The target is a Knr4/Smi1-like domain-containing protein from Acinetobacter.

Target sequence: MKNEIMPFPLEYKFITATEEQLGFNFPEKYKAKMQIDNGGEFGISLSDEDEDEDEDEDEDEDEDEDEDEDDYIESWFLFPFQDTTDIKRIKRTMGHLVEEHKSTREIEDFPANSVAIAHNGAGDYLLMRAADDSQLGEEIYLWRHDDVEFIYLIASSIAELIQYE

Starting minibinder: RRRKRRKRRRKRKLFRIMDRIIQKLYDKDVDELIEENGEDSPEDIFKIYKFFKFLRKFFRRLIVKLFQ

In silico complex, binder last:
């Protein structure tokens, strides 16, 4: 027996239920990904400098041998959709997207008209945004908790970030 | 400039280490609950989830103070 990282397929009814609870509709590429593997970890090579306008301290402990501009792969984790099929799935999806959406609404500076779809464990999120309707766009944005005034477009869709075949 | 970026990265690494430790403790407690009670009520699992979510918030605030 060996389980590397097995796909975690999702019945479509759970996507529909999530949309109803949120009041938003998900874009097609994101739904396609989540049906094949509900959630999951992935890495992104992101710009490590989103905003750097303050005076820097002259601290030697800040000198890192790994050149700081270019080679950082950040681990990100998609929030799963709630799946109540059995107790294993209930446990696995306890921190599901709807529950986490409630938590982001408590964050004072969290972007409006948006849904967080992934986190990095450090208080930062990837999110999708809606314009004037309840339809979330395909674009994926980065929001960092220590740089709240900026929302960075990082991908035109989830398919650019995750291979889900 | 570069020094500030490295400080942010070190902070993020510490957050992730803390988050992984907390996640492992959460998974263990939930696995033990399920093993002891079989198909236990989701409400008990949710209570454990909320407790560890509180711990994440607490330690995240502590880490922020360390990097101020």
């Amino acid at each position: 027996m060996k389980n590397e990282i097995m796909p975690f397929p999702l019945e479509y009814k759970f996507i529909t239920a999530t949309e109803e609870q949120l009041g938003f509709n998900f874009p097609e590429k994101y739904k396609a990904k989540m049906q094949i593997d509900n959630g999951g970890e992935f890495g992104i090579s992101l710009s490590d400098e989103d905003e750097d306008e303050d005076e820097d301290e002259d601290e030697d402990e800040d000198e890192d041998e790994d050149e700081d501009e270019d080679d950082y792969i950040e681990s990100w984790f998609l929030f799963p959709f709630q799946d109540t099929t059995d107790i294993k799935r209930i446990k696995r999806t306890m921190g599901h997207l709807v529950e986490e959406h409630k938590s982001t609404r408590e964050i004072e500076d969290f972007p409006a008209n948006s849904v967080a779809i992934a986190h990095n464990g450090a208080g930062d999120y990837l999110l999708m945004r809606a314009a004037d309707d309840s339809q979330l766009g395909e674009e994926i944005y980065l929001w960092r908790h220590d740089d709240v005034e900026f929302i960075y477009l990082i991908a035109s869709s989830i398919a650019e970030l995750i291979q889900y075949e | 400039r570069r020094r500030k970026r490295r400080k942010r990265r070190r902070k993020r690494k510490l957050f992730r280490i803390m988050d992984r430790i907390i996640q492992k403790l959460y998974d263990k407690d939930v696995d033990e609950l399920i093993e002891e009670n079989g198909e236990d009520s989701p409400e008990d699992i949710f209570k454990i989830y909320k407790f560890f979510k509180f711990l994440r918030k607490f330690f995240r605030r502590l880490i922020v103070k360390l990097f101020q």

Every target–binder complex here is modeled, and every binding outcome is a prediction rather than a measurement.

## Mutant 1

What does D19N+F46W+Y49N+K50M do to the starting binder? Its first-helix D19 touches target G121. On its second helix, F46 and Y49 cover target M94, Y49 hydrogen-bonds to target E100, and K50 pairs with target E99.

Result: The mutant underperforms badly in silico, with no reliable placement. Losing Y49's ring and K50's charge may both matter.

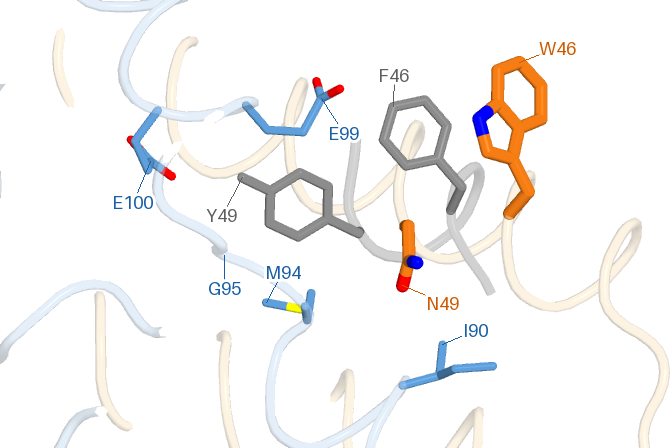
Y49N and F46W near target M94, E99 and E100, with old side chains gray, new ones orange and target residues blue. Here and below, any dashes link polar atoms that lie close in one sampled model; some don't hold up in repeat predictions, and the text doesn't count them.

## Mutant 2

How about R3K+R6K+R8K+R16M, all in the first helix? R3 touches target D58, R6 meets D62 and E63, R8 grazes D146, and R16 grazes E74 and N120.

Result: It far outperforms the start in silico and becomes the incumbent. M16 settles against target N120 and A122, K6 pairs with D56, K8 hydrogen-bonds to D146's backbone, and K3 comes free. Binder R12 and R20 gain salt bridges to target D124 and E41, though K50 loses its own. Uncharged methionine may help the helix seat, but no mutation is tested alone.

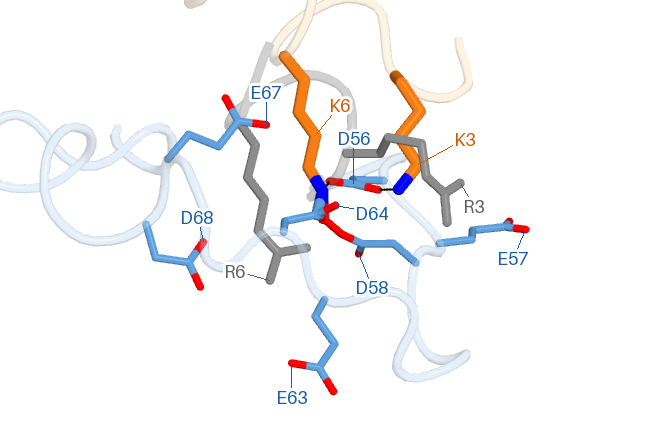
R6K and R3K near target D56, D58 and E63.

## Mutant 3

Can the incumbent take R9Q+E39D+Y49D+R60D? R9 has no stable partner, loop residue E39 touches target I87, Y49 covers M94, and second-helix R60 hydrogen-bonds to G121's backbone.

Result: In silico it underperforms heavily, and its position is uncertain. The acidic target may repel the aspartates at 49 and 60.

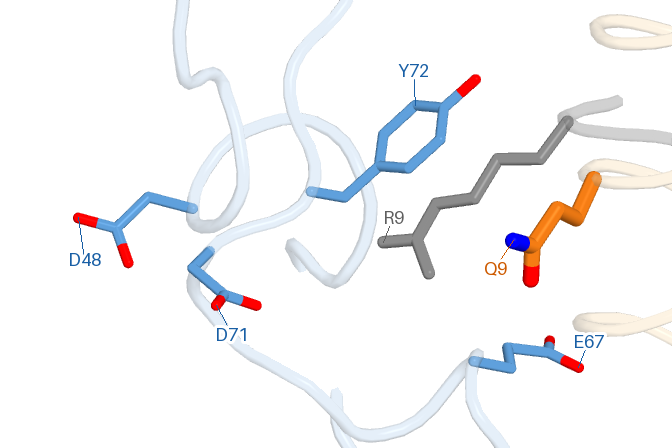
R9Q near target D48, E67 and D71.

## Mutant 4

What happens with K13S+D27L+Y49Q+K57R? Y49 spans target M94 to E100, while K13, D27 and K57 only brush target E67, K91 and E106, respectively.

Result: The mutant substantially underperforms in silico. It docks differently, with S13 against target A122 and L27 against K91. Q49 keeps M94 and bonds to I90's backbone but leaves E99 and E100, suggesting glutamine cannot cover the same ground.

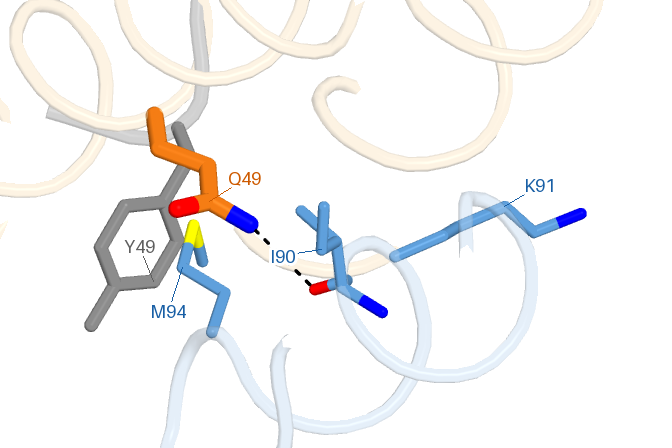
Y49Q near target I90, K91 and M94, with the old binder laid onto the new pose.

## Mutant 5

Where does R12Y+Y26F+G38K+Y49F land? First-helix R12 forms salt bridges with target E74 and D124, and Y49's hydroxyl can bond to E100. Y26 skims target K91, and loop residue G38 skims I87.

Result: It underperforms by a wide margin in silico, without a dependable pose. Y49's ring survives, but losing its hydroxyl or R12's charge could be costly.

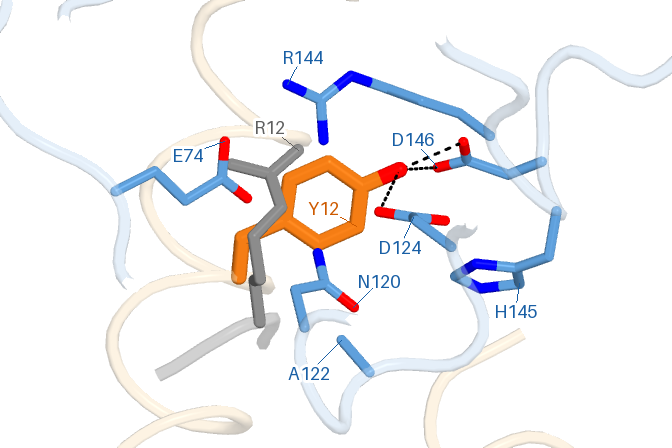
R12Y near target E74, D124 and R144.

## Mutant 6

And K3N+K8A+K13Q+Y49D? K3 has no lasting partner, K8 bonds to target D146's backbone, K13 grazes E67, and Y49 lies over M94 and E99.

Result: This mutant severely underperforms in silico and cannot be placed reliably. Removing lysines while adding an acid probably suits this negative surface poorly.

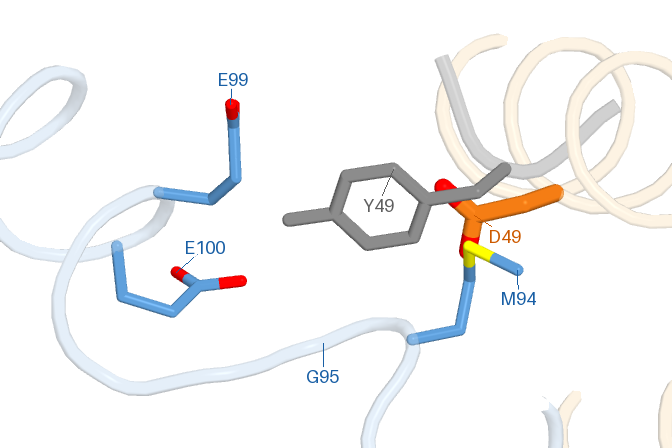
Y49D near target M94, E99 and E100.

## Mutant 7

How does R9N+R10Y+Y49H+K57R fare? R9 is unengaged, R10 and K57 graze target E67 and E106, and Y49 reaches from M94 to E100.

Result: In silico, it underperforms sharply. H49 retains only target M94, and the other new residues find no stable partners. Histidine may be too short: every Y49 replacement has accompanied a large drop, though always alongside other mutations.

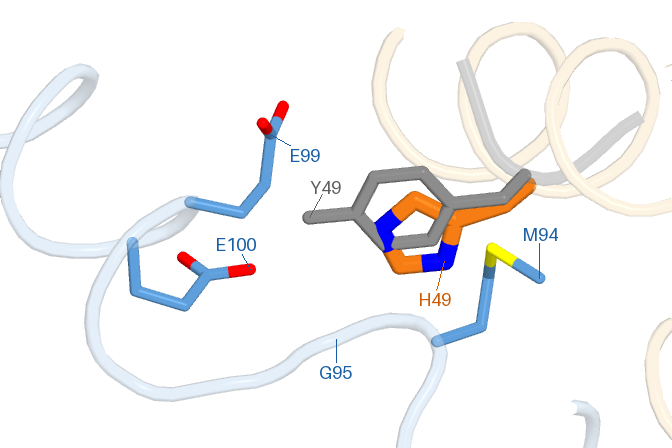
Y49H near target M94, E99 and E100.

## Mutant 8

What comes of R1Y+R2V+M16N+R60A? The N-terminal arginines make no stable contacts, M16 rests on target N120 and A122, and R60 bonds to G121's backbone.

Result: The mutant greatly underperforms in silico. The binder shifts, N16 merely grazes target S75 and F77, A60 disengages, and R12 loses its bridge to D124. Shortening residues 16 and 60 plausibly loosens the grip on the target's N120–A122 loop.

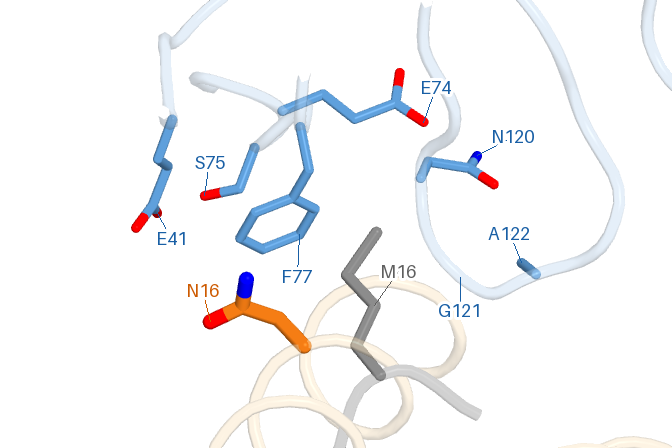
M16N near target S75, F77, N120 and A122.

## Mutant 9

What about R1M+R9E+K57R+R60Y? R1 and R9 lack regular partners, K57 brushes target E106, and R60 bonds to G121's backbone.

Result: It underperforms in silico. Y60 hydrogen-bonds to target H145 instead, while the other new residues stay unengaged. Reduced positive charge may outweigh that new bond.

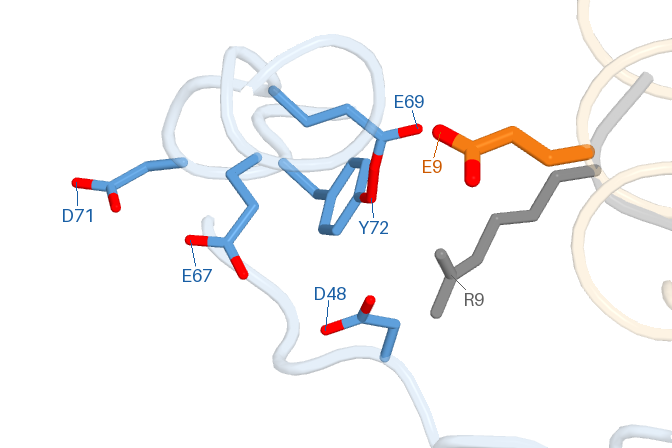
R9E near target D48, E67 and D71.

## Mutant 10

Does R1S+R2Y+F15Y+D27Q matter? R1 and R2 are unengaged, first-helix F15 lies against target A122 and H145, and D27 skims K91.

Result: The mutant roughly matches the incumbent in silico and is not kept. Y15 and Q27 preserve the old contacts, and Y2 just brushes target E69. The terminal arginines appear dispensable here.

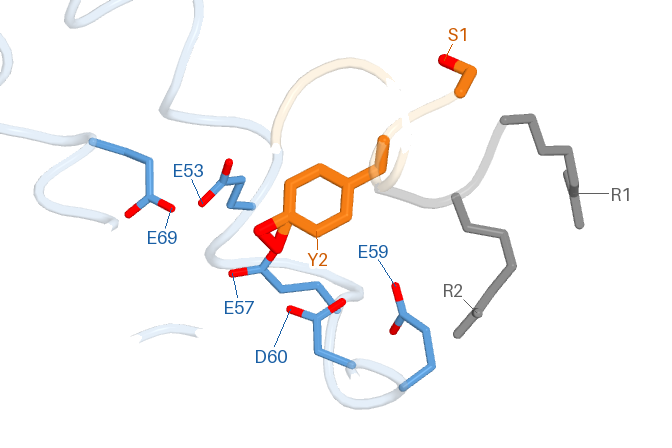
R2Y and R1S near target E53, E59 and E69, with the old binder laid onto the new pose.

## Mutant 11

What does F15S+V30A+S41A+P42A bring? F15 touches target A122 and H145, and V30 touches K91. At the start of the second helix, S41 grazes target I87, and P42 meets I87 and I90.

Result: It outperforms the incumbent in silico and replaces it. S15 keeps target A122, A30 keeps K91, and A41 and A42 make only light contact. Binder D27 gains a salt bridge to target K91 and Y26 bonds to its backbone, while R60 loses its G121 bond. Smaller side chains may allow a better fit, though the credit cannot be divided.

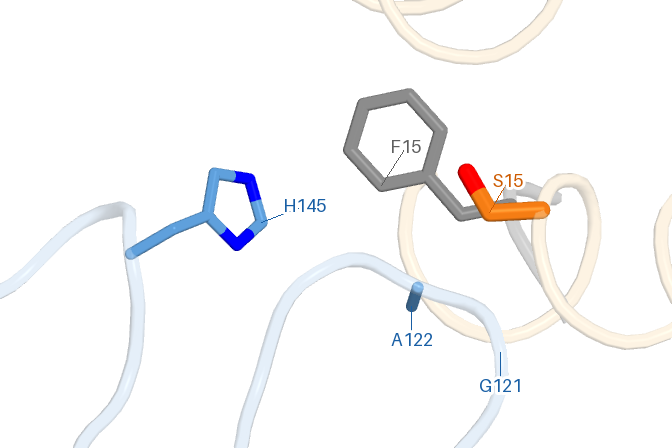
F15S near target G121, A122 and H145.

## Mutant 12

How does the new incumbent handle R9K+A41V+I45L+K57M? R9 now pairs with target D71, and second-helix I45 lies against K91 and M94. A41 and K57 graze target I87 and S103.

Result: In silico, the mutant underperforms. V41 and L45 both press on target I87, but K9 and M57 disengage, Y26 loses its K91 bond, and Y49 leaves E99. The extra packing apparently cannot offset these losses.

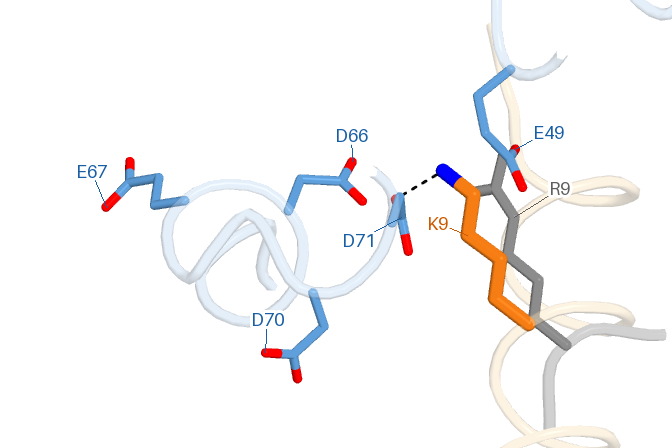
R9K near target D66, D70 and D71.

## Mutant 13

What follows from I34Y+E39N+A42Y+R60A? First-helix I34 rests on target I87 and K91, E39 and A42 brush I87, and R60 lies along A122 and G123.

Result: It underperforms steeply in silico. Both tyrosines touch the target's I87–M94 patch, yet Y26 loses its K91 bond, R12 loses D124, and A60 disengages. The rings may crowd the fit, although R60A could also be responsible.

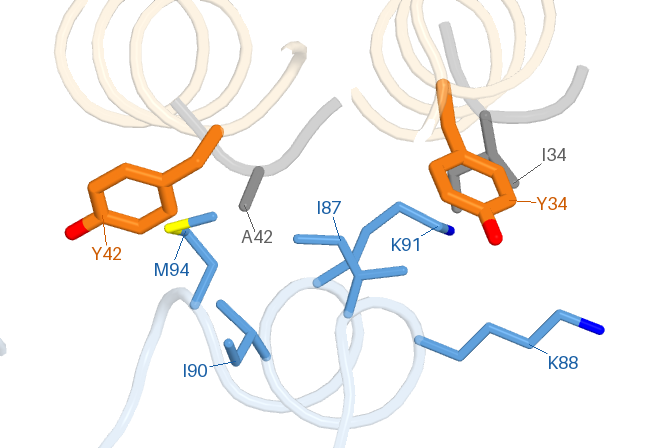
I34Y and A42Y near target I87, I90, K91 and M94.

## Mutant 14

Is E39S+K53Y+K57S+R60N tolerated? Second-helix K53 pairs with target E100 and hydrogen-bonds to S103. E39 grazes target I87, K57 grazes S103, and R60 touches A122 and G123.

Result: The mutant drastically underperforms in silico, with no trustworthy placement. Stripping positive charge from this helix probably hurts, since tyrosine cannot replace K53's salt bridge.

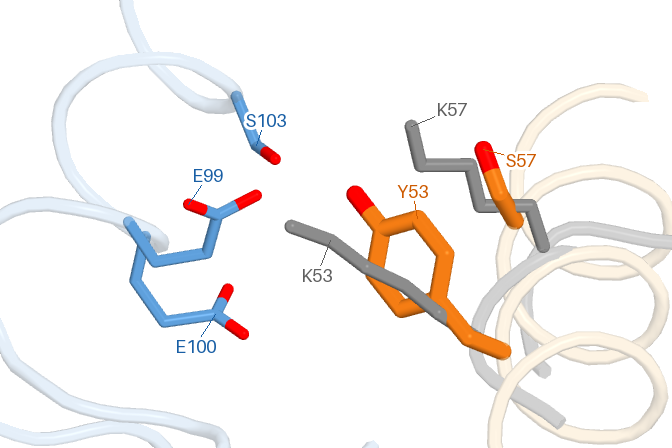
K53Y and K57S near target E99, E100 and S103, with the mutant laid onto the earlier pose.

## Mutant 15

What is the effect of R5Y+K6Y+R12Y+A42L? R5 is unengaged, K6 and A42 graze target D66 and I87, and R12 bridges E74 and D124 beside positively charged R144.

Result: In silico it underperforms considerably. The binder shifts, L42 meets target I87 and I90, and Y12 hydrogen-bonds to D124 and R144. Those bonds may be poor substitutes for salt bridges, even with the like-charge pairing removed.

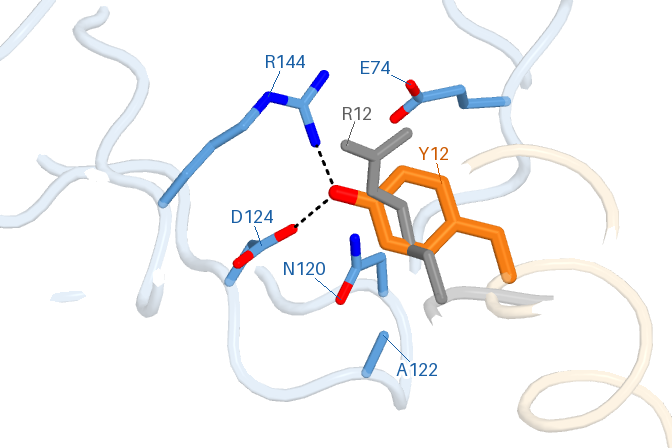
R12Y near target E74, D124 and R144.

## Mutant 16

How does R2M+R12Y+D27A+A30R compare? R2 brushes target E63, R12 pairs with E74 and D124, D27 pairs with K91, and A30 sits against that lysine.

Result: It underperforms by a large margin in silico, and its pose is unresolved. The salt bridges of R12 and D27 become impossible, and R30 may repel target K91.

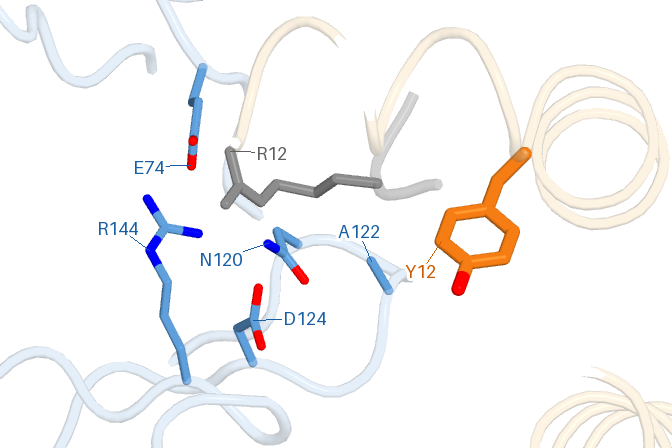
R12Y near target E74, D124 and R144, with the mutant laid onto the earlier pose.

## What the target wants

The best design is mutant 11, carrying R3K+R6K+R8K+R16M+F15S+V30A+S41A+P42A. It far outperforms the start in silico, with a confidently modeled interface.

Final sequence: RRKKRKKKRRKRKLSMIMDRIIQKLYDKDADELIEENGEDAAEDIFKIYKFFKFLRKFFRRLIVKLFQ

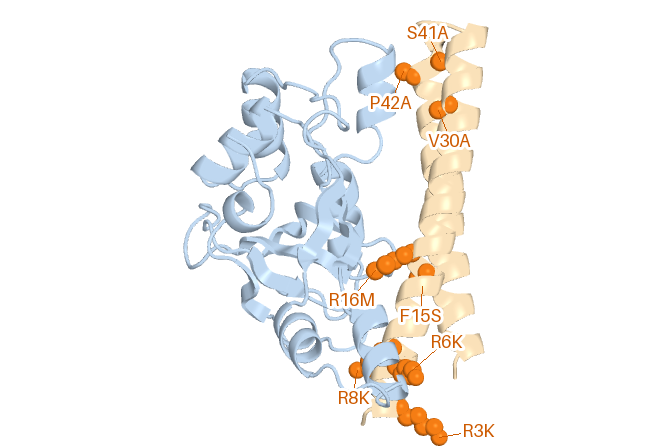
The final complex, with the target pale blue, the binder pale orange and side chains changed from the start as orange spheres.

The predictions favor positive binder side chains facing the target's acids: R9 at D71, R12 at E74 and D124, R20 at E41, and K53 at E100. Target K91 calls for the reverse, drawing binder D27 and D31, with Y26 bonding to its backbone.

The target's I87–M94 patch suits hydrophobic I34, I45 and F46, while Y49 combines a ring over M94 with a hydrogen bond to E100. Along the target's N120–G123 loop, the models favor methionine at binder position 16 and arginine at 60. Small residues are accommodated at 15, 30, 41 and 42.

Mutations always came in groups, so individual preferences remain inferences. Still, the predictions argue against replacing Y49, R12 or R60, adding bulk around positions 41 and 42, or removing positive charges that have partners on the target.